Client: My target is the putative U6 snRNA-associated Sm-like protein LSm3 from Plasmodium: MEKIALIQNPLDYIRLNMEEEIFLKCKGDRELIGKLDAYDNHLNMILSNVRETYKYSVKENDEETVKKMERNLDMVFVRGDSIILVSSAMK

The starting nanobody is: EVQLVESGGGLVQPGGSLTLSCAASGFTRIPEFLAWYRQAPGKKRELVAFILSDGSTLYMDSVKGRFTISRDNAKNSVYLQMNSLRAEDTAVYYCAAVELGGEDFSWGQGTLVTVSS

Backbone model:
Amino acid sequence: MEKIALIQNPLDYIRLNMEEEIFLKCKGDRELIGKLDAYDNHLNMILSNVRETYKYSVKENDEETVKKMERNLDMVFVRGDSIILVSSAMK
Amino acid sequence: EVQLVESGGGLVQPGGSLTLSCAASGFTRIPEFLAWYRQAPGKKRELVAFILSDGSTLYMDSVKGRFTISRDNAKNSVYLQMNSLRAEDTAVYYCAAVELGGEDFSWGQGTLVTVSS
Repeated sequence: MEKIALIQNPLDYIRLNMEEEIFLKCKGDRELIGKLDAYDNHLNMILSNVRETYKYSVKENDEETVKKMERNLDMVFVRGDSIILVSSAMK
Repeated sequence: EVQLVESGGGLVQPGGSLTLSCAASGFTRIPEFLAWYRQAPGKKRELVAFILSDGSTLYMDSVKGRFTISRDNAKNSVYLQMNSLRAEDTAVYYCAAVELGGEDFSWGQGTLVTVSS
């Protein structure tokens, strides 16, 4: 039984989340939630049952609003160099 | 349009060897990610190994030391050398690819490997 407070680096955190739902924030205002199936030492990852969200801005009547597009993907390969943040998907 | 064509499957006795091949075509850039997956009867499709364009590899633990993945970027082909085969390696083996700069998986139709005495 390990506590999250024992995590000292990103690879330890990722190891603890194998086969669990994780959250990735990626470049381009892209967010992914999915089950971590595999990763390597460069943070290249394979996720399954993924929900992908993109955020973008739309200007209407001189006001800027943020909108989202969402899609589901069965499996995704994620390049490690595109990842900004990795966290547990648990609340 | 991307196509992946597997070959090399067949019937083999325990302890034997097979080499699987997968030819990829229709990519505008070399695949960043090439992989072998397998699906045994009644089980989920699972990763066996992958190889990236820079040659780095990952293997599932149960195949380490027995299987070797390799790729030929000039031919857009990926290979799986399978040695010391066991009955539990019996499955349909699928080739998978992701194009450079892409994220979506392209899949072959699979090749059957049966390990039985």

How does it sit?

Consultant: Every structure and outcome here is computed, and none comes from an experiment. Numbering is sequential along each chain, not by an antibody scheme. The binder's F33, L47, F50, L52 and F105 cover a hydrophobic patch around target I46 and F77, while framework Y37 and W107 rest on target M75. Binder E32 and E103 form salt bridges with target R79 and R30, respectively. This design is our reference until a mutant outranks it.

Client: What does F105→L do?

Consultant: F105, in CDR3, lies against target M75, V76 and F77. Leucine is predicted to impair binding. The model finds no reliable pose, so the value of the lost ring is only an inference.

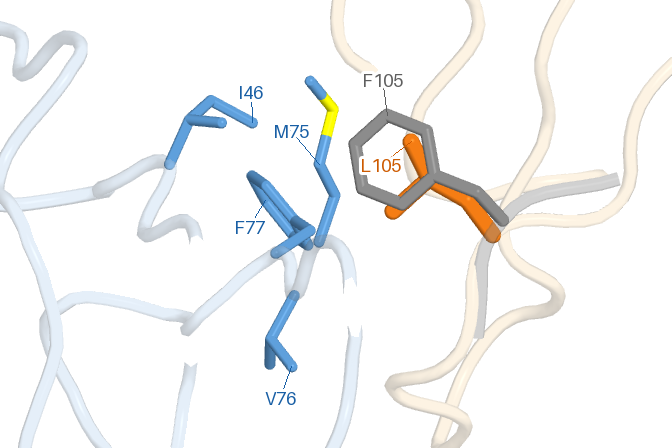
F105→L, with the old side chain gray, the new one orange, and target I46, M75, V76 and F77 blue. Only one of the repeated predictions is pictured each time, with dashes for its possible hydrogen bonds; the text follows the consensus of the predictions, so the two can differ.

Client: And F105→V?

Consultant: This replaces the same ring on the same target strand, and it ranks far lower. Again no dependable pose emerges. Valine, shorter still, probably covers even less of the patch.

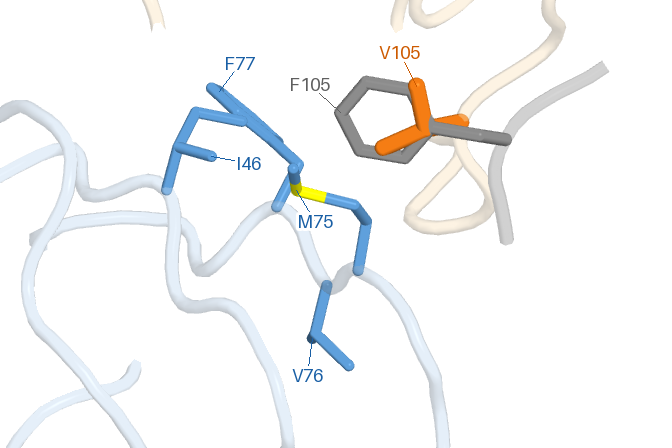
F105→V beside target I46, M75, V76 and F77.

Client: How about F33→Y/L52→F?

Consultant: F33 in CDR1 touches target I46 and F77, and L52 in CDR2 touches F77. The pair is less likely to bind, by the model. Tyrosine keeps its contacts and F52 reaches further across the target, but the pose shifts and binder L47 and F50 lose target I46. Added bulk may be responsible, though neither substitution is tested alone.

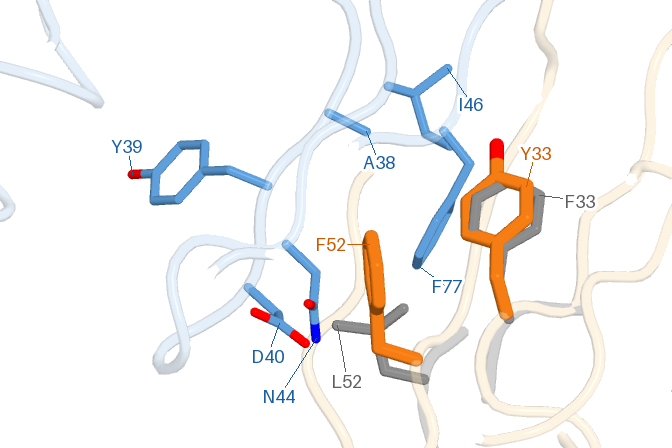
F33→Y/L52→F near target D40, N44, I46 and F77, with the old binder laid onto the new pose.

Client: What about D104→P?

Consultant: D104 in CDR3 only grazes target R71 and L73. Proline is predicted to impair binding severely. The binder cannot be placed with confidence, perhaps because proline restricts the loop's backbone.

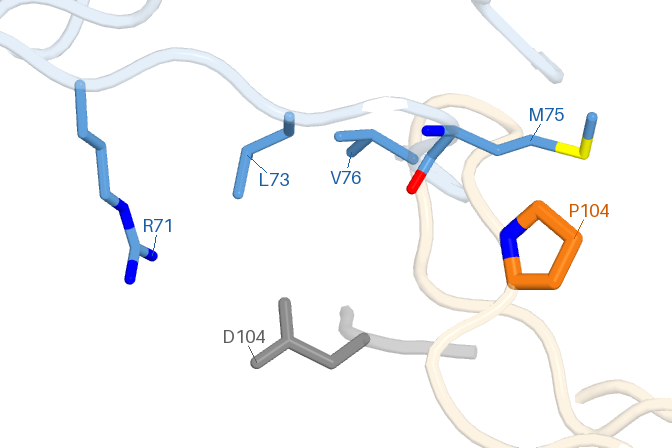
D104→P laid onto the earlier pose, near target R71, L73, M75 and V76.

Client: And L100→H?

Consultant: L100, also in CDR3, has no lasting contact with the target. The ranking hardly moves. Histidine makes none either, which probably explains the tolerance.

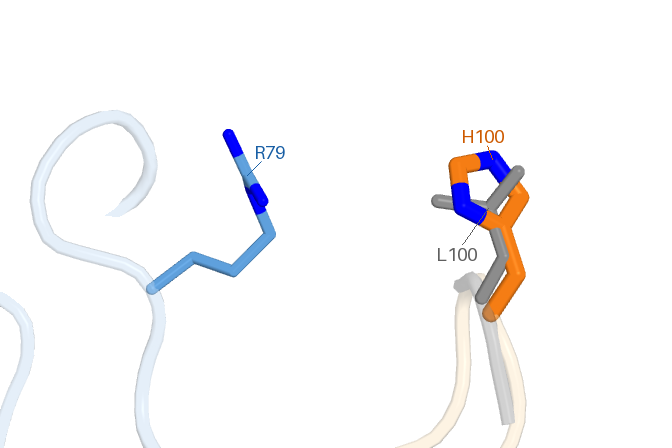
L100→H with target R79.

Client: What happens with E103→S?

Consultant: E103 in CDR3 pairs with target R30 but also sits near the target's negative E52. This mutant ranks higher and becomes the reference. Serine hydrogen-bonds to R30, so it plausibly keeps a useful partner while shedding the repulsion.

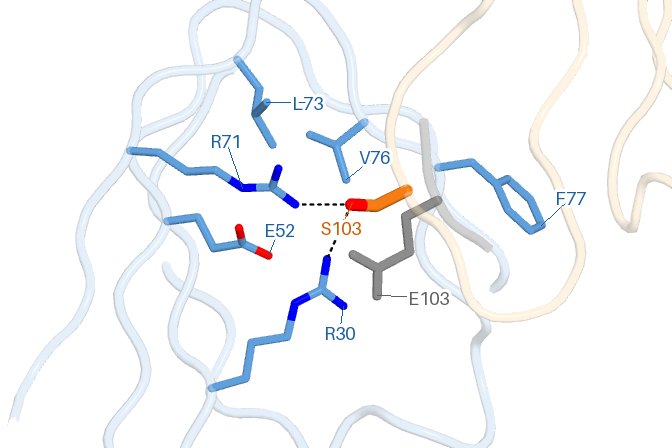
E103→S among target R30, E52, V76 and F77.

Client: And F33→L?

Consultant: F33 is the CDR1 ring on target I46 and F77. Leucine is predicted to improve binding and is carried forward. It touches only F77, but binder E32 and V98 now also meet that target residue, and binder S103 hydrogen-bonds to its backbone. A smaller side chain may let the neighbours settle closer.

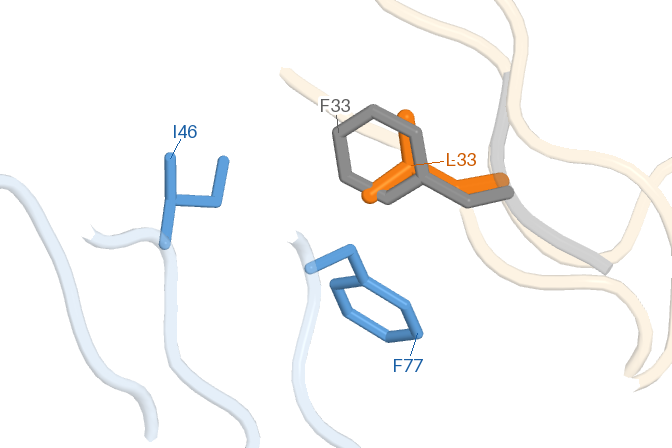
F33→L beside target I46 and F77.

Client: How does F50→H/S103→R fare?

Consultant: F50 in CDR2 rests on target I46, while S103 bonds to target R30 and the F77 backbone. The mutant is much less likely to bind, by the model. Histidine scarcely reaches I46. Arginine pairs with target E52 but puts a positive charge beside R30. Lost packing, repulsion or both could be the cause.

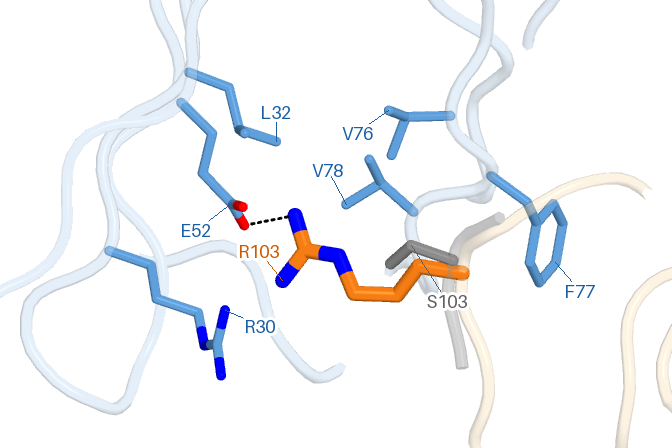
S103→R among target R30, E52, V76 and F77.

Client: And L58→F/S103→V?

Consultant: L58 in CDR2 brushes target A38 and Y39, and S103 makes those same hydrogen bonds. This pair ranks far lower. F58 settles on A38, but valine loses serine's bonds, and a salt bridge that the reference now has between binder D104 and target R71 disappears. The polar losses may matter, though the two substitutions cannot be separated.

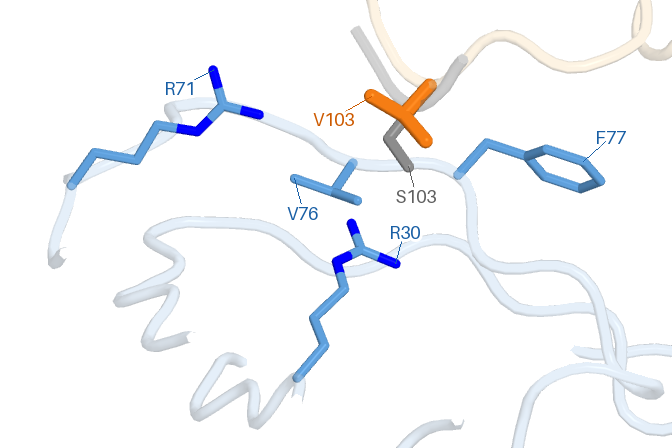
S103→V with target R30, R71, V76 and F77.

Client: What about F105→W?

Consultant: In the reference, F105 covers target I46, M75, V76 and F77. Predicted binding is about the same, so phenylalanine stays. Tryptophan keeps most of that packing and hydrogen-bonds to the M75 backbone, while binder S103 loses its bond to target R30. Gains and losses seem to cancel.

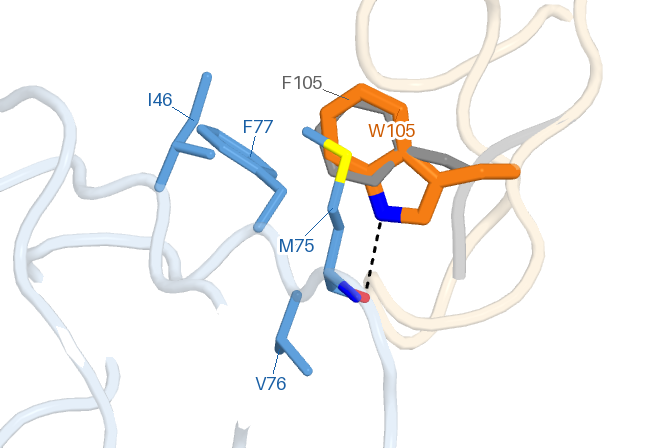
F105→W against target I46, M75, V76 and F77.

Client: And L33→V?

Consultant: L33 leans on target F77. With valine, the design ranks lower. The contact survives, but binder S103 loses a hydrogen bond to the F77 backbone, suggesting that valine supports the surrounding arrangement less well.

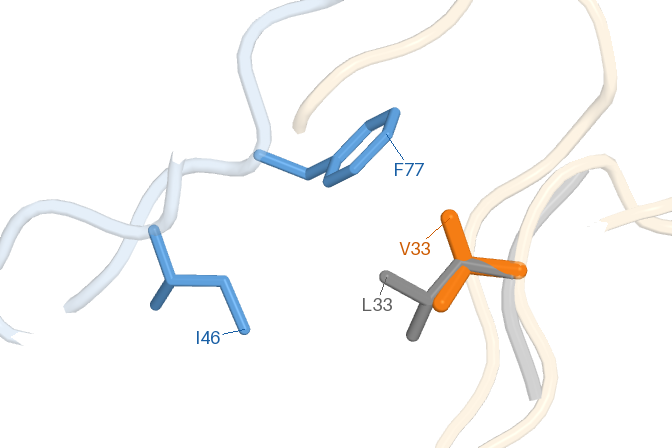
L33→V beside target I46 and F77.

Client: What does F50→I/L52→N do?

Consultant: F50 contacts target I46, and L52 lies against target N44 and F77. Together the substitutions are predicted to impair binding greatly. Isoleucine still meets I46, but asparagine gives up both of leucine's contacts and only skims target D40. Losing hydrophobic cover at 52 is a plausible cause, though the missing ring at 50 may contribute.

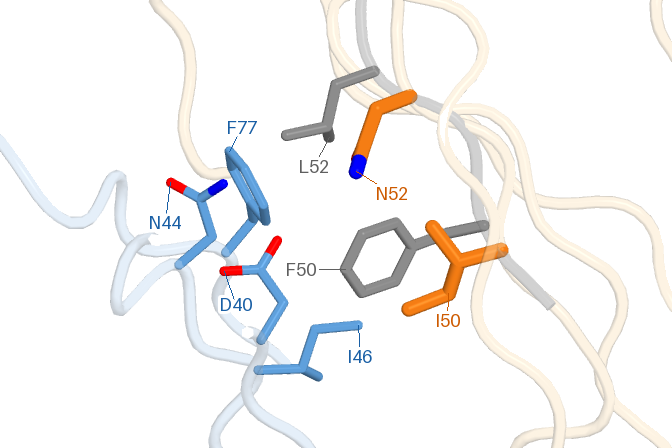
F50→I/L52→N near target D40, N44, I46 and F77.

Client: And L58→Y?

Consultant: L58 has only glancing contact with target A38 and Y39. By the model, the mutant is less likely to bind. Tyrosine packs against A38, so the contacts do not explain the drop.

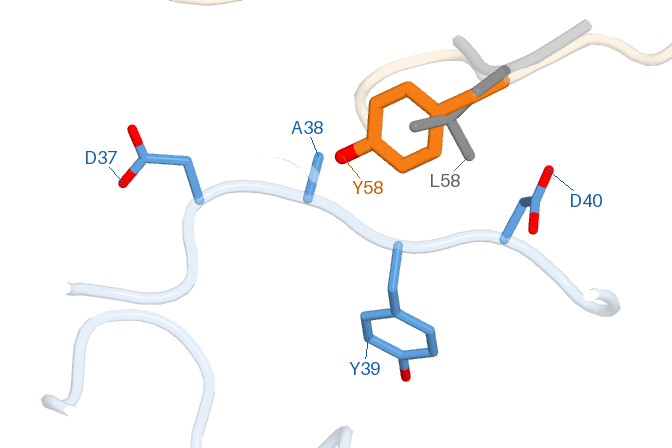
L58→Y near target D37, A38, Y39 and D40.

Client: How about F50→W/D104→E?

Consultant: F50 touches just I46 on the target, and D104 pairs with target R71. The mutant ranks higher and takes over as the reference. Tryptophan spreads across target Y39, D40, N44, M45, I46 and F77, while glutamate keeps the salt bridge. The broader ring is an attractive explanation, but no mutant isolates it.

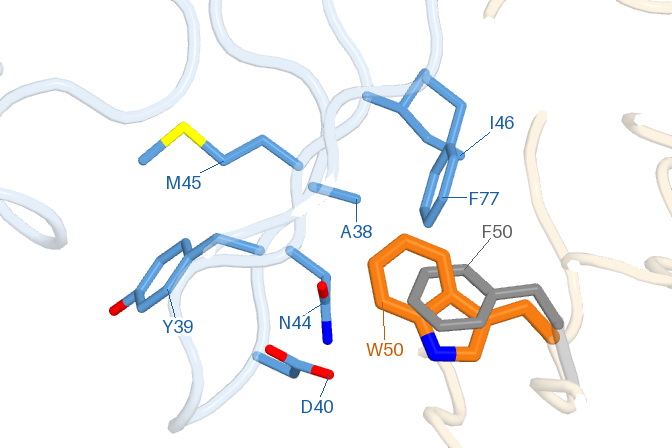
F50→W with target Y39, D40, N44, M45, I46 and F77.

Client: And L33→G?

Consultant: L33 still sits on target F77. Removing its side chain is predicted to impair binding sharply. Glycine has no stable target contact, and probably leaves a gap or loosens CDR1.

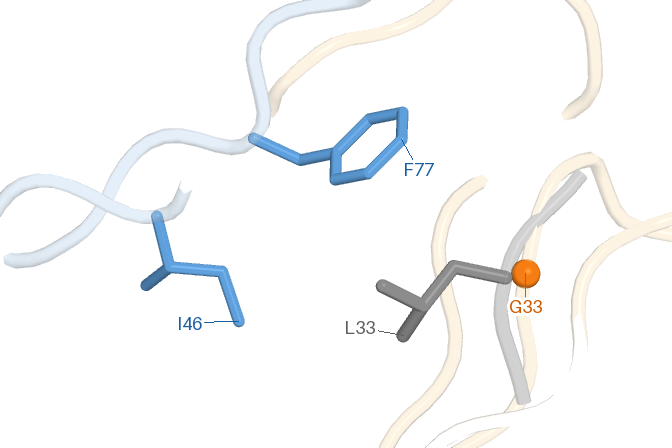
L33→G beside target I46 and F77.

Client: What happens with E104→I?

Consultant: E104 holds the salt bridge to target R71. The mutant ranks about level, and glutamate stays. Isoleucine rests on target L73 instead, apparently a fair exchange for the charge pair.

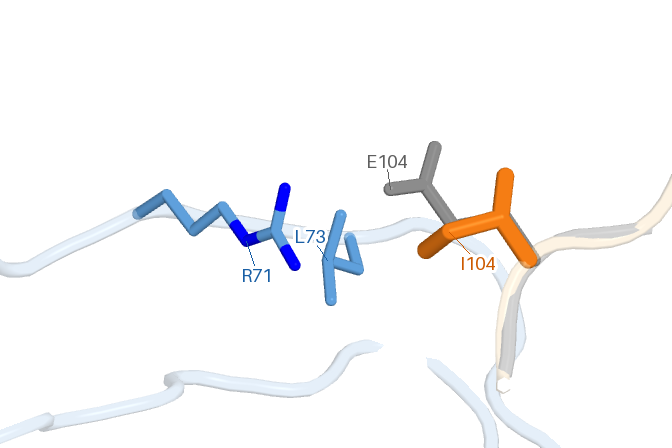
E104→I with target R71 and L73.

Client: And G102→N?

Consultant: G102 in CDR3 lightly brushes target F77. Predicted binding is essentially unchanged, so the reference stands. Asparagine also just brushes F77, and binder E104 picks up target L73. The added side chain seems to find little to do.

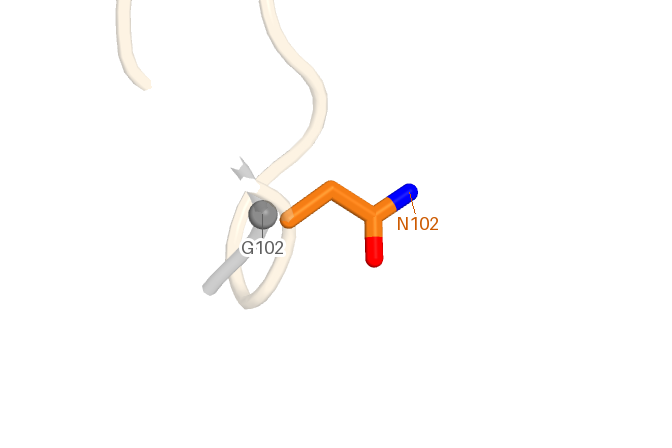
G102→N, with no target residue close enough to draw.

Client: Which design ranks highest overall?

Consultant: The one carrying F33→L/F50→W/E103→S/D104→E: EVQLVESGGGLVQPGGSLTLSCAASGFTRIPELLAWYRQAPGKKRELVAWILSDGSTLYMDSVKGRFTISRDNAKNSVYLQMNSLRAEDTAVYYCAAVELGGSEFSWGQGTLVTVSS

It ranks far higher than the start, and its predicted interface is moderately confident.

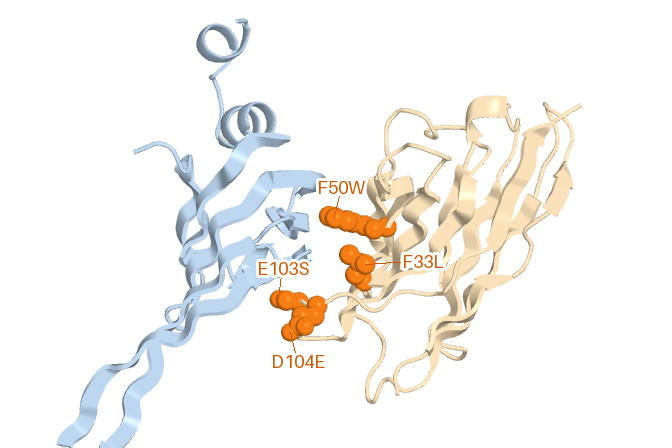
The whole final complex, with the target pale blue, the binder pale orange and the side chains that differ from the start as orange spheres.

Client: So what does this target want from a binder?

Consultant: The predictions favor hydrophobic cover over the target's strand residues I46, M75, V76 and F77. On the binder, that means an aromatic ring at 105, either phenylalanine or tryptophan, and leucine at 33, where both larger and smaller residues rank lower. The top design also has a broad tryptophan at 50 and leucine at 52, supported by Y37, L47, V98 and W107.

Around that patch, the model favors a small, neutral hydrogen-bonding residue at binder 103, near the target's oppositely charged R30 and E52. Binder E32 pairs with target R79, and 104 accepts either an acid or isoleucine. Binder positions 100 and 102 tolerate the substitutions tried.

The predictions argue against smaller aliphatic residues at 105, glycine at 33, proline at 104 and tyrosine at 58. More tentatively, since they appear only in pairs, they also disfavor histidine or isoleucine at 50, phenylalanine or asparagine at 52, and arginine or valine at 103.